Interviewer: The target is a TonB C-terminal domain-containing protein from Sphingomonas: MIALLLAPLAAAGMTAPAPPSTSVGLHQWRQLAGKRLRADKVVEDSRCPMNARCVWAGRTTVKVTLRDGARSRTANVTLGEAIPFAGGRLALVSVSPERMAGAQPRRPAPYRFTFQFRRD

The starting binder is a nanobody, numbered sequentially along its chain: EVQLVESGGGLVQAGGFLRLSCELRGSTIIGYIIAWFRQAPGKEREFVAGMNVFPLYAEFVKGRFTISRDNAKSTVYLQMSSLKPEDTAIYFCARSDVSGDSTDPADYDYWGRGTQVTVSS

Predicted complex (target, then binder):
Amino acid sequence: MIALLLAPLAAAGMTAPAPPSTSVGLHQWRQLAGKRLRADKVVEDSRCPMNARCVWAGRTTVKVTLRDGARSRTANVTLGEAIPFAGGRLALVSVSPERMAGAQPRRPAPYRFTFQFRRD
Amino acid sequence: EVQLVESGGGLVQAGGFLRLSCELRGSTIIGYIIAWFRQAPGKEREFVAGMNVFPLYAEFVKGRFTISRDNAKSTVYLQMSSLKPEDTAIYFCARSDVSGDSTDPADYDYWGRGTQVTVSS
């Protein structure tokens, strides 16, 4: 039996670990880096529809409830930005679905929000 | 139509620096990971650095490169310092429509044409 060890390393260009992330729907709780996070509501979603042209990119802002142990607070987090929280920064890094101009689907896909946390 | 336009490449001596720019036209960078890949002759494209809100770097970068972004200009930068001859490559920027950090070129949907970086000894 030829046991040619393939070099286990396709790892040229290995990256450092990505910051912890989680995806959450509206009204759902998720853990992120030992903290708990709930997406409470969409305050604004004025993103440019992917099938249109706009003079500005728009904005998505989500109100969240954040828990760190016994401490709880609410905050607004805007897509592409981060807020201070629990000795680090909490970022909203993506929102699905994309917006579409024109006729609305009968059953629109529910929101999913992806958050990342980076300690200071 | 989404287009990625790289600039800032050139010839530089070892130990030097360059700043690469990637402008997205026809789209925002907000809510997407924008990444730099590089390809030397005869080699596969390899991840260099990527950014949505927080940066991610390939291990070989070792603090020599810094990725940053300017949302208002829809532009992502790669500040390269302490350049070495082995950094010689075509540098491409790319955008993924899927969420999550990925170093696999197959996960990227839009690509620029690339900008040449040549580091002489």

Where do they meet?

Designer: On the target's strands around A91, V93 and Q116, and on nearby loops, including M14 to P19. The binder's CDR2 supplies much of the contact. Every structure here, and every verdict on whether binding rises, falls or holds, comes from computation rather than measurement.

Interviewer: Take the first mutant of the binder. Is V53->M/T103->H an upgrade?

Designer: No, a large predicted downgrade, with no reliable pose. V53 in CDR2 sits against target G80, A91 and V93, and T103 in CDR3 against target T15. Methionine may be too long for that spot, but either edit could be responsible.

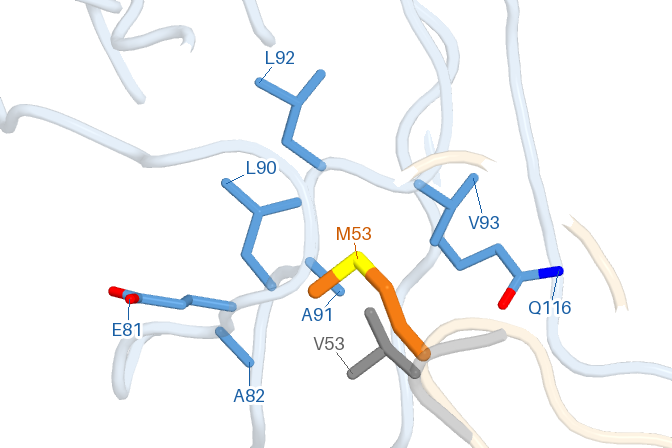
V53->M overlaid on the earlier pose near target A91 and V93, with the old side chain gray, the new one orange and target residues blue. The close-ups each come from a single predicted structure, whose polar contacts are dashed; a bond that most other predictions lack is treated as absent in the text.

Interviewer: Is binding lost with E59->V?

Designer: No, it's predicted to be preserved. This CDR2 residue hydrogen-bonds to target M14 backbone to backbone, which valine does too, while adding contact with target T15. The charge seems dispensable. We keep E59.

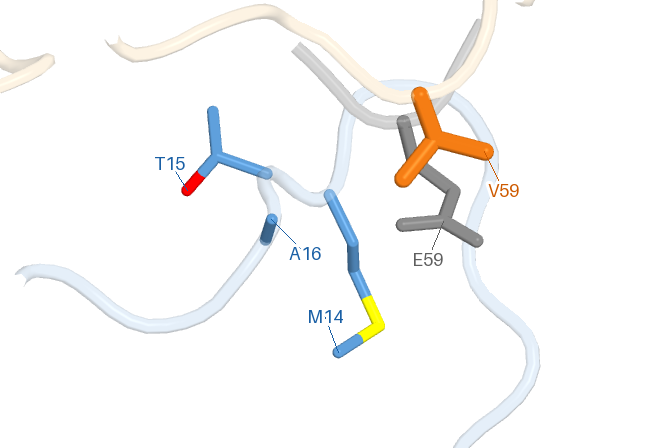
E59->V beside target M14, T15 and A16.

Interviewer: Does A58->W/D101->Y favour binding or disfavour it?

Designer: Neither, the prediction suggests. In CDR2, tryptophan rests on target G13, which alanine only grazes. In CDR3, tyrosine keeps contact with target A18 and adds P19, but gives up aspartate's hydrogen bond to Q116. Gains and losses may cancel, and neither edit is kept.

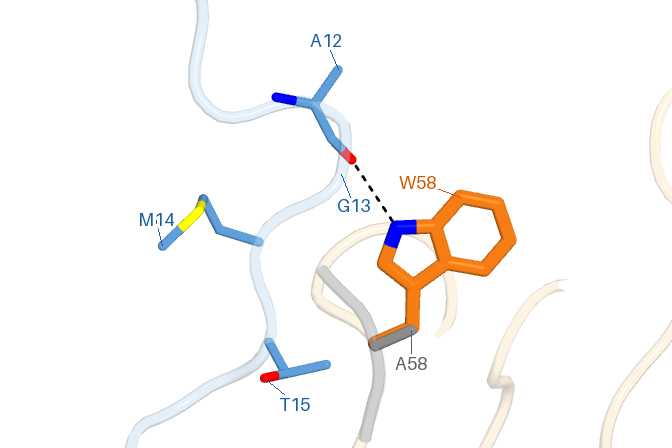
A58->W beside target A12 to T15.

Interviewer: Is I30->K/N52->W neutral for binding?

Designer: No, it's predicted to be very detrimental, and no dependable pose emerges. I30 in CDR1 makes a hydrophobic contact with target L79, while N52 in CDR2 lies against target V93 and hydrogen-bonds to its backbone. A charge at the first or bulk at the second could disrupt that.

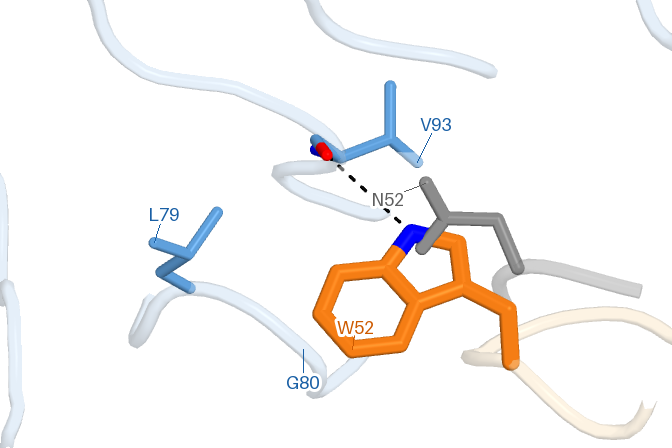
N52->W near target L79, G80 and V93.

Interviewer: Rank Y57->M against the working design.

Designer: They look equivalent in the model. Either residue at this CDR2 position forms a backbone-to-backbone hydrogen bond with target A16, which probably explains why the ring is expendable. Y57 stays.

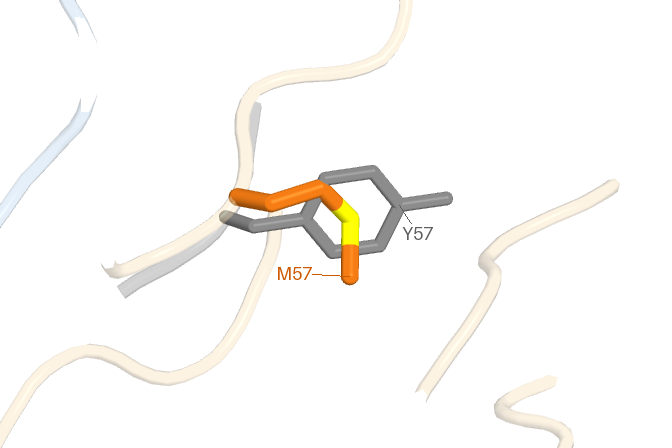
Y57->M, with no target residue close enough to draw.

Interviewer: Is N52->Y an upgrade?

Designer: No, a steep computed downgrade, without a credible pose. This time position 52 changes alone. A large aromatic likely cannot fit where the small amide reaches the backbone of target V93, which could also explain the tryptophan mutant.

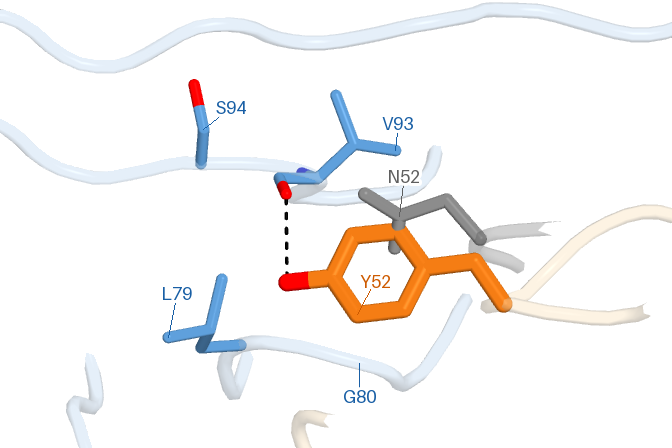
N52->Y near target G80, V93 and S94.

Interviewer: Is binding lost with Y32->F/Y57->K?

Designer: Yes, predicted binding declines, and the pose is uncertain. Phenylalanine lacks the hydroxyl that Y32 in CDR1 can offer for its hydrogen bond to target E98. Since position 57 tolerates methionine, I suspect that loss, though lysine could bring its own trouble.

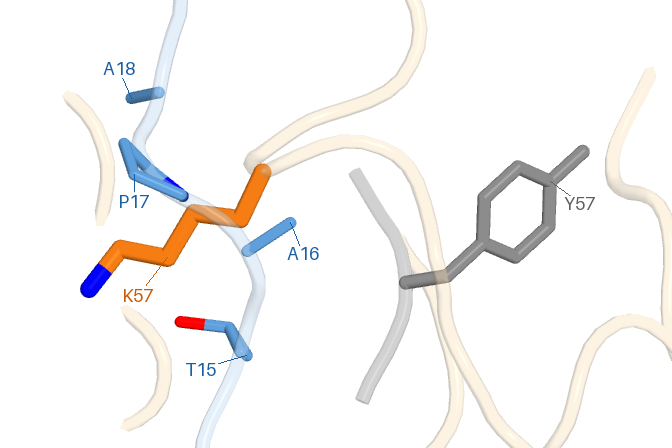
Y57->K overlaid on the earlier pose beside target T15 to A18.

Interviewer: Does Y32->R/S99->P favour binding or disfavour it?

Designer: Favours it, by prediction. Arginine replaces the hydrogen bond to target E98 with a salt bridge, matching that residue's negative charge. In CDR3, proline settles against target T114, which serine only brushes, and may stiffen the loop. The credit can't be divided, and both edits enter the working design.

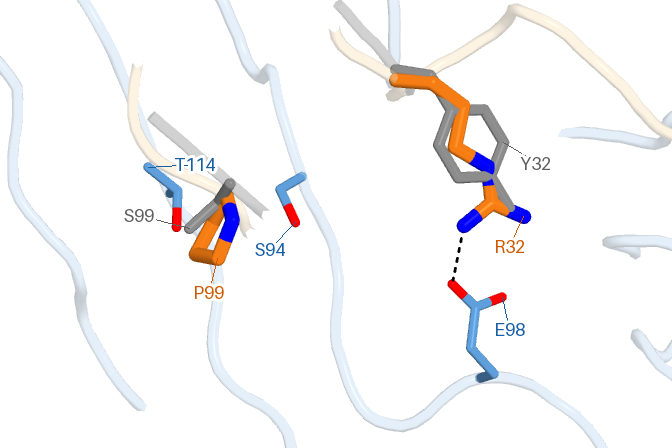
Y32->R and S99->P with target S94, E98 and T114.

Interviewer: Is G100->V/A106->E a neutral change?

Designer: Yes, neutral as modelled. Neither CDR3 position has lasting contact with the target before or after, so the added bulk and charge may have nothing to act on. We leave both out.

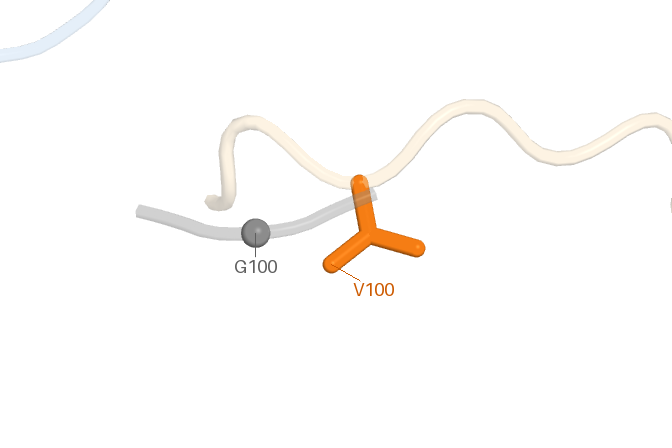
G100->V, with no target residue within drawing range.

Interviewer: Which binds more strongly, the F54->L mutant or the working design?

Designer: The working design, by a wide predicted margin, and the mutant has no trustworthy pose. F54 in CDR2 nestles among target P19, A82, R89, A91, Q116 and R118. Leucine is hydrophobic too, but presumably cannot fill that space as a broad, flat ring does.

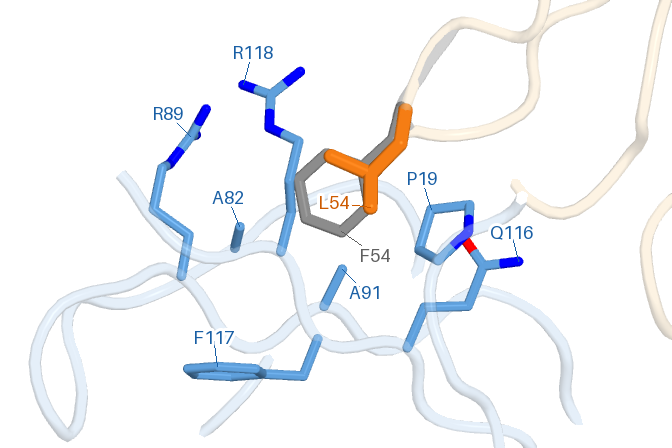
F54->L overlaid on the earlier pose among target P19, A82, R89, A91, Q116 and R118.

Interviewer: Is V53->F/F54->L an upgrade?

Designer: No, a major predicted downgrade, again with an unresolved pose. Moving the ring one position along, to where valine meets target G80, A91 and V93, brings no rescue. F54->L is damaging alone, so this says little about phenylalanine at 53.

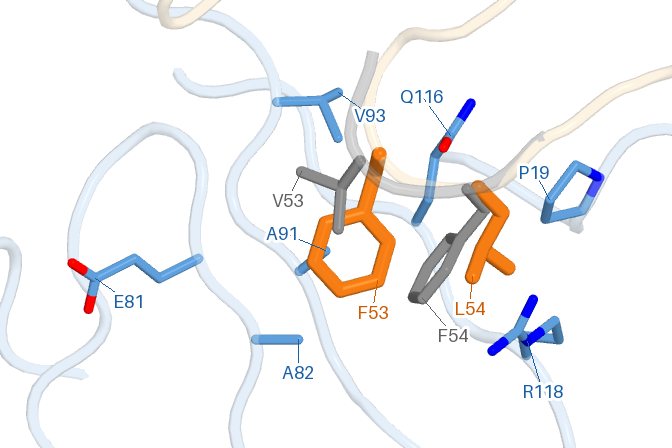
V53->F and F54->L overlaid on the earlier pose near target P19, A91, V93 and R118.

Interviewer: Is binding lost with P99->M?

Designer: Yes, it's expected to decline. Proline's snug contact with target T114 gives way to glancing contact with S94 and T114. A long, flexible side chain seems less suited here than a compact one.

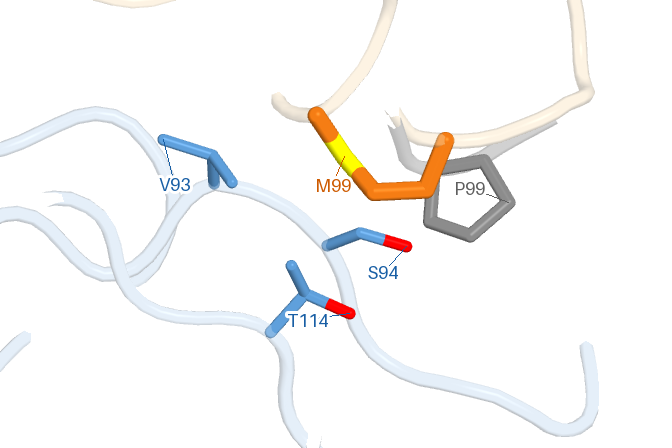
P99->M near target V93, S94 and T114.

Interviewer: Does V53->W/F54->I favour binding or disfavour it?

Designer: The prediction strongly disfavours it and yields no convincing pose. Tryptophan may crowd target G80, A91 and V93, while isoleucine removes the ring from between target P19 and R118. Either could be enough.

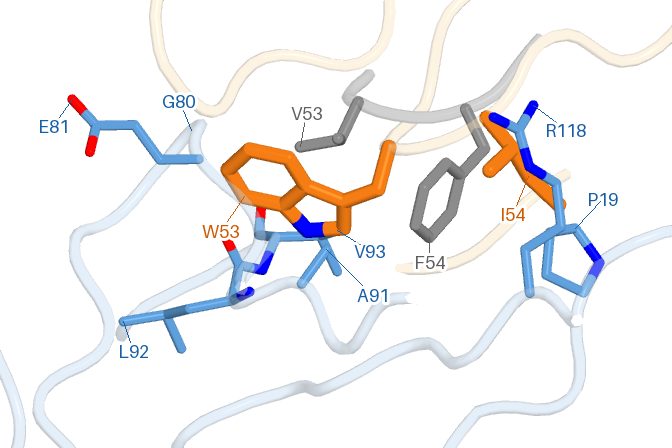
V53->W and F54->I overlaid on the earlier pose near target P19, G80, A91, V93 and R118.

Interviewer: Is V98->I/D104->N neutral for binding?

Designer: No, it's predicted to be beneficial, and both edits join the working design. They add a little bulk and remove a negative charge in the binder's CDR3. Neither position steadily touches the target before or after, so the contacts don't explain the gain.

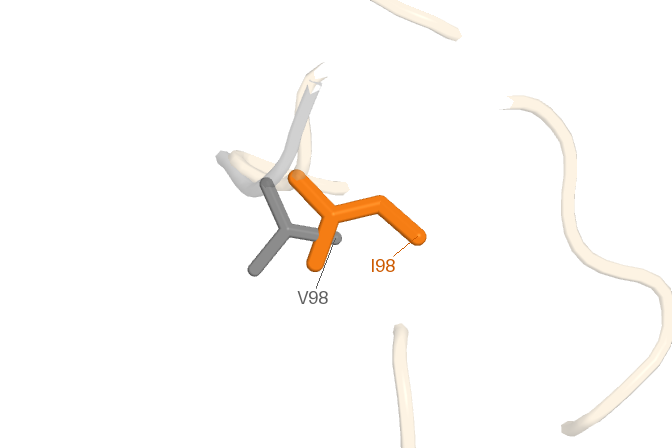
V98->I, with no target residue near enough to show.

Interviewer: Rank R32->Y/P99->S against the working design.

Designer: The working design is predicted to bind more strongly. Restoring the starting residues turns the salt bridge with target E98 back into a hydrogen bond. Serine still contacts target T114 here, which points toward the lost charge pairing, though proline's rigidity may matter too.

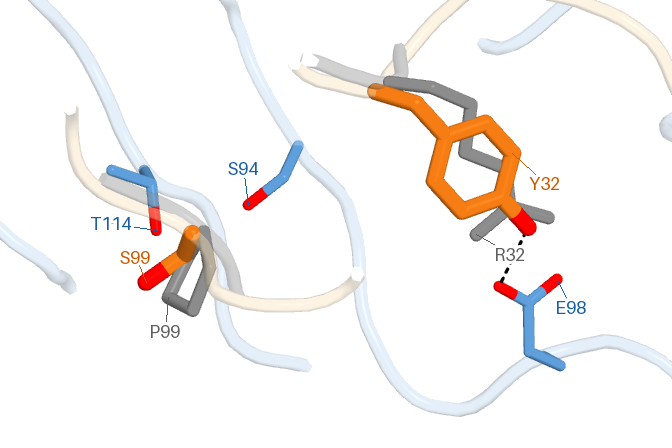
R32->Y and P99->S with target S94, E98 and T114.

Interviewer: Is I33->L an upgrade?

Designer: Yes, a predicted upgrade, and we carry it forward. Neither side chain at this CDR1 position makes sustained target contact, but binder T103 gains contact with target M14. The effect may be indirect, through how the binder's loops sit.

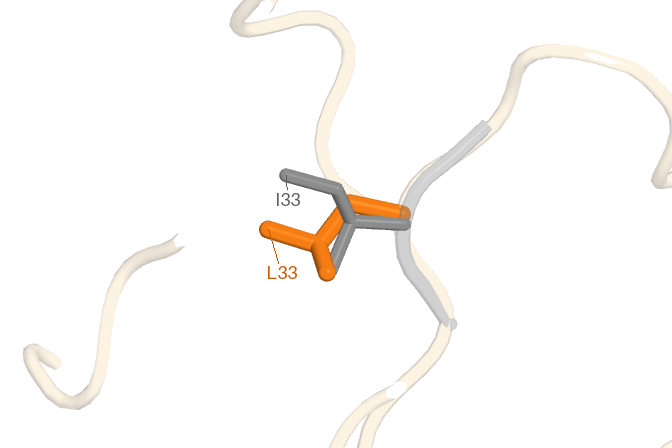
I33->L, with no target residue close enough to appear.

Interviewer: Is binding lost with S96->A/D97->T?

Designer: No, the model has it preserved. These CDR3 positions lack consistent target contact in either form, and shedding a negative charge brings no apparent gain here. The working design is unchanged.

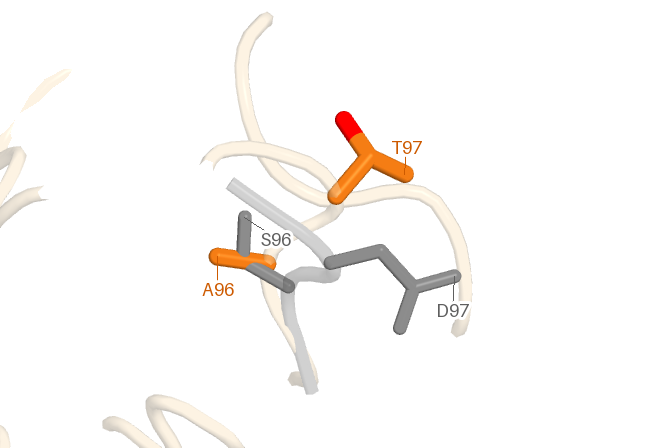
S96->A and D97->T, with no target residue near enough to draw.

Interviewer: Which design comes out best overall?

Designer: The one carrying Y32->R/I33->L/V98->I/S99->P/D104->N, predicted to bind far better than the start, with a confidently modelled interface: EVQLVESGGGLVQAGGFLRLSCELRGSTIIGRLIAWFRQAPGKEREFVAGMNVFPLYAEFVKGRFTISRDNAKSTVYLQMSSLKPEDTAIYFCARSDIPGDSTNPADYDYWGRGTQVTVSS

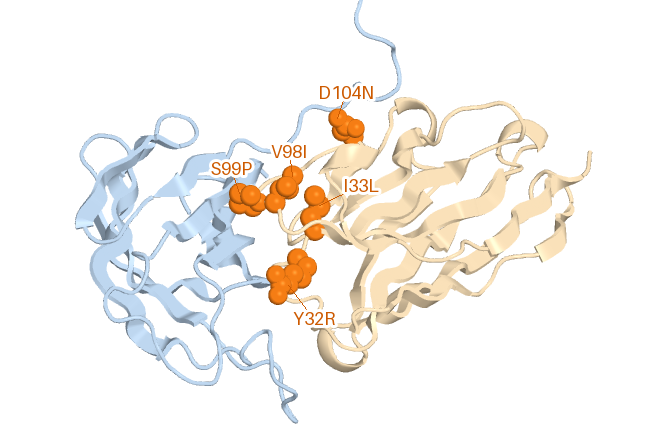
The whole final complex, with the target pale blue, the binder pale orange and side chains that differ from the start as orange spheres.

Interviewer: What does this target want from a binder?

Designer: The predictions favour keeping the CDR2 core: a small polar N52 bonding to the backbone of target V93, and an aromatic F54 among target P19, A91, Q116 and R118. Compact V53 looks worth keeping too, although it only ever changes alongside another residue.

Around that core, they favour positively charged R32 facing target E98, together with P99 against target T114. Binder I30 on target L79 and D101 bonding to target Q116 also contribute contacts, though neither is tested alone. Binder L33 and the I98/N104 pair help without steady contact of their own, while positions 57 and 59 show some tolerance.

They argue against bulky aromatics at binder position 52, trading the ring at 54 for a branched aliphatic side chain, and a long methionine at 99.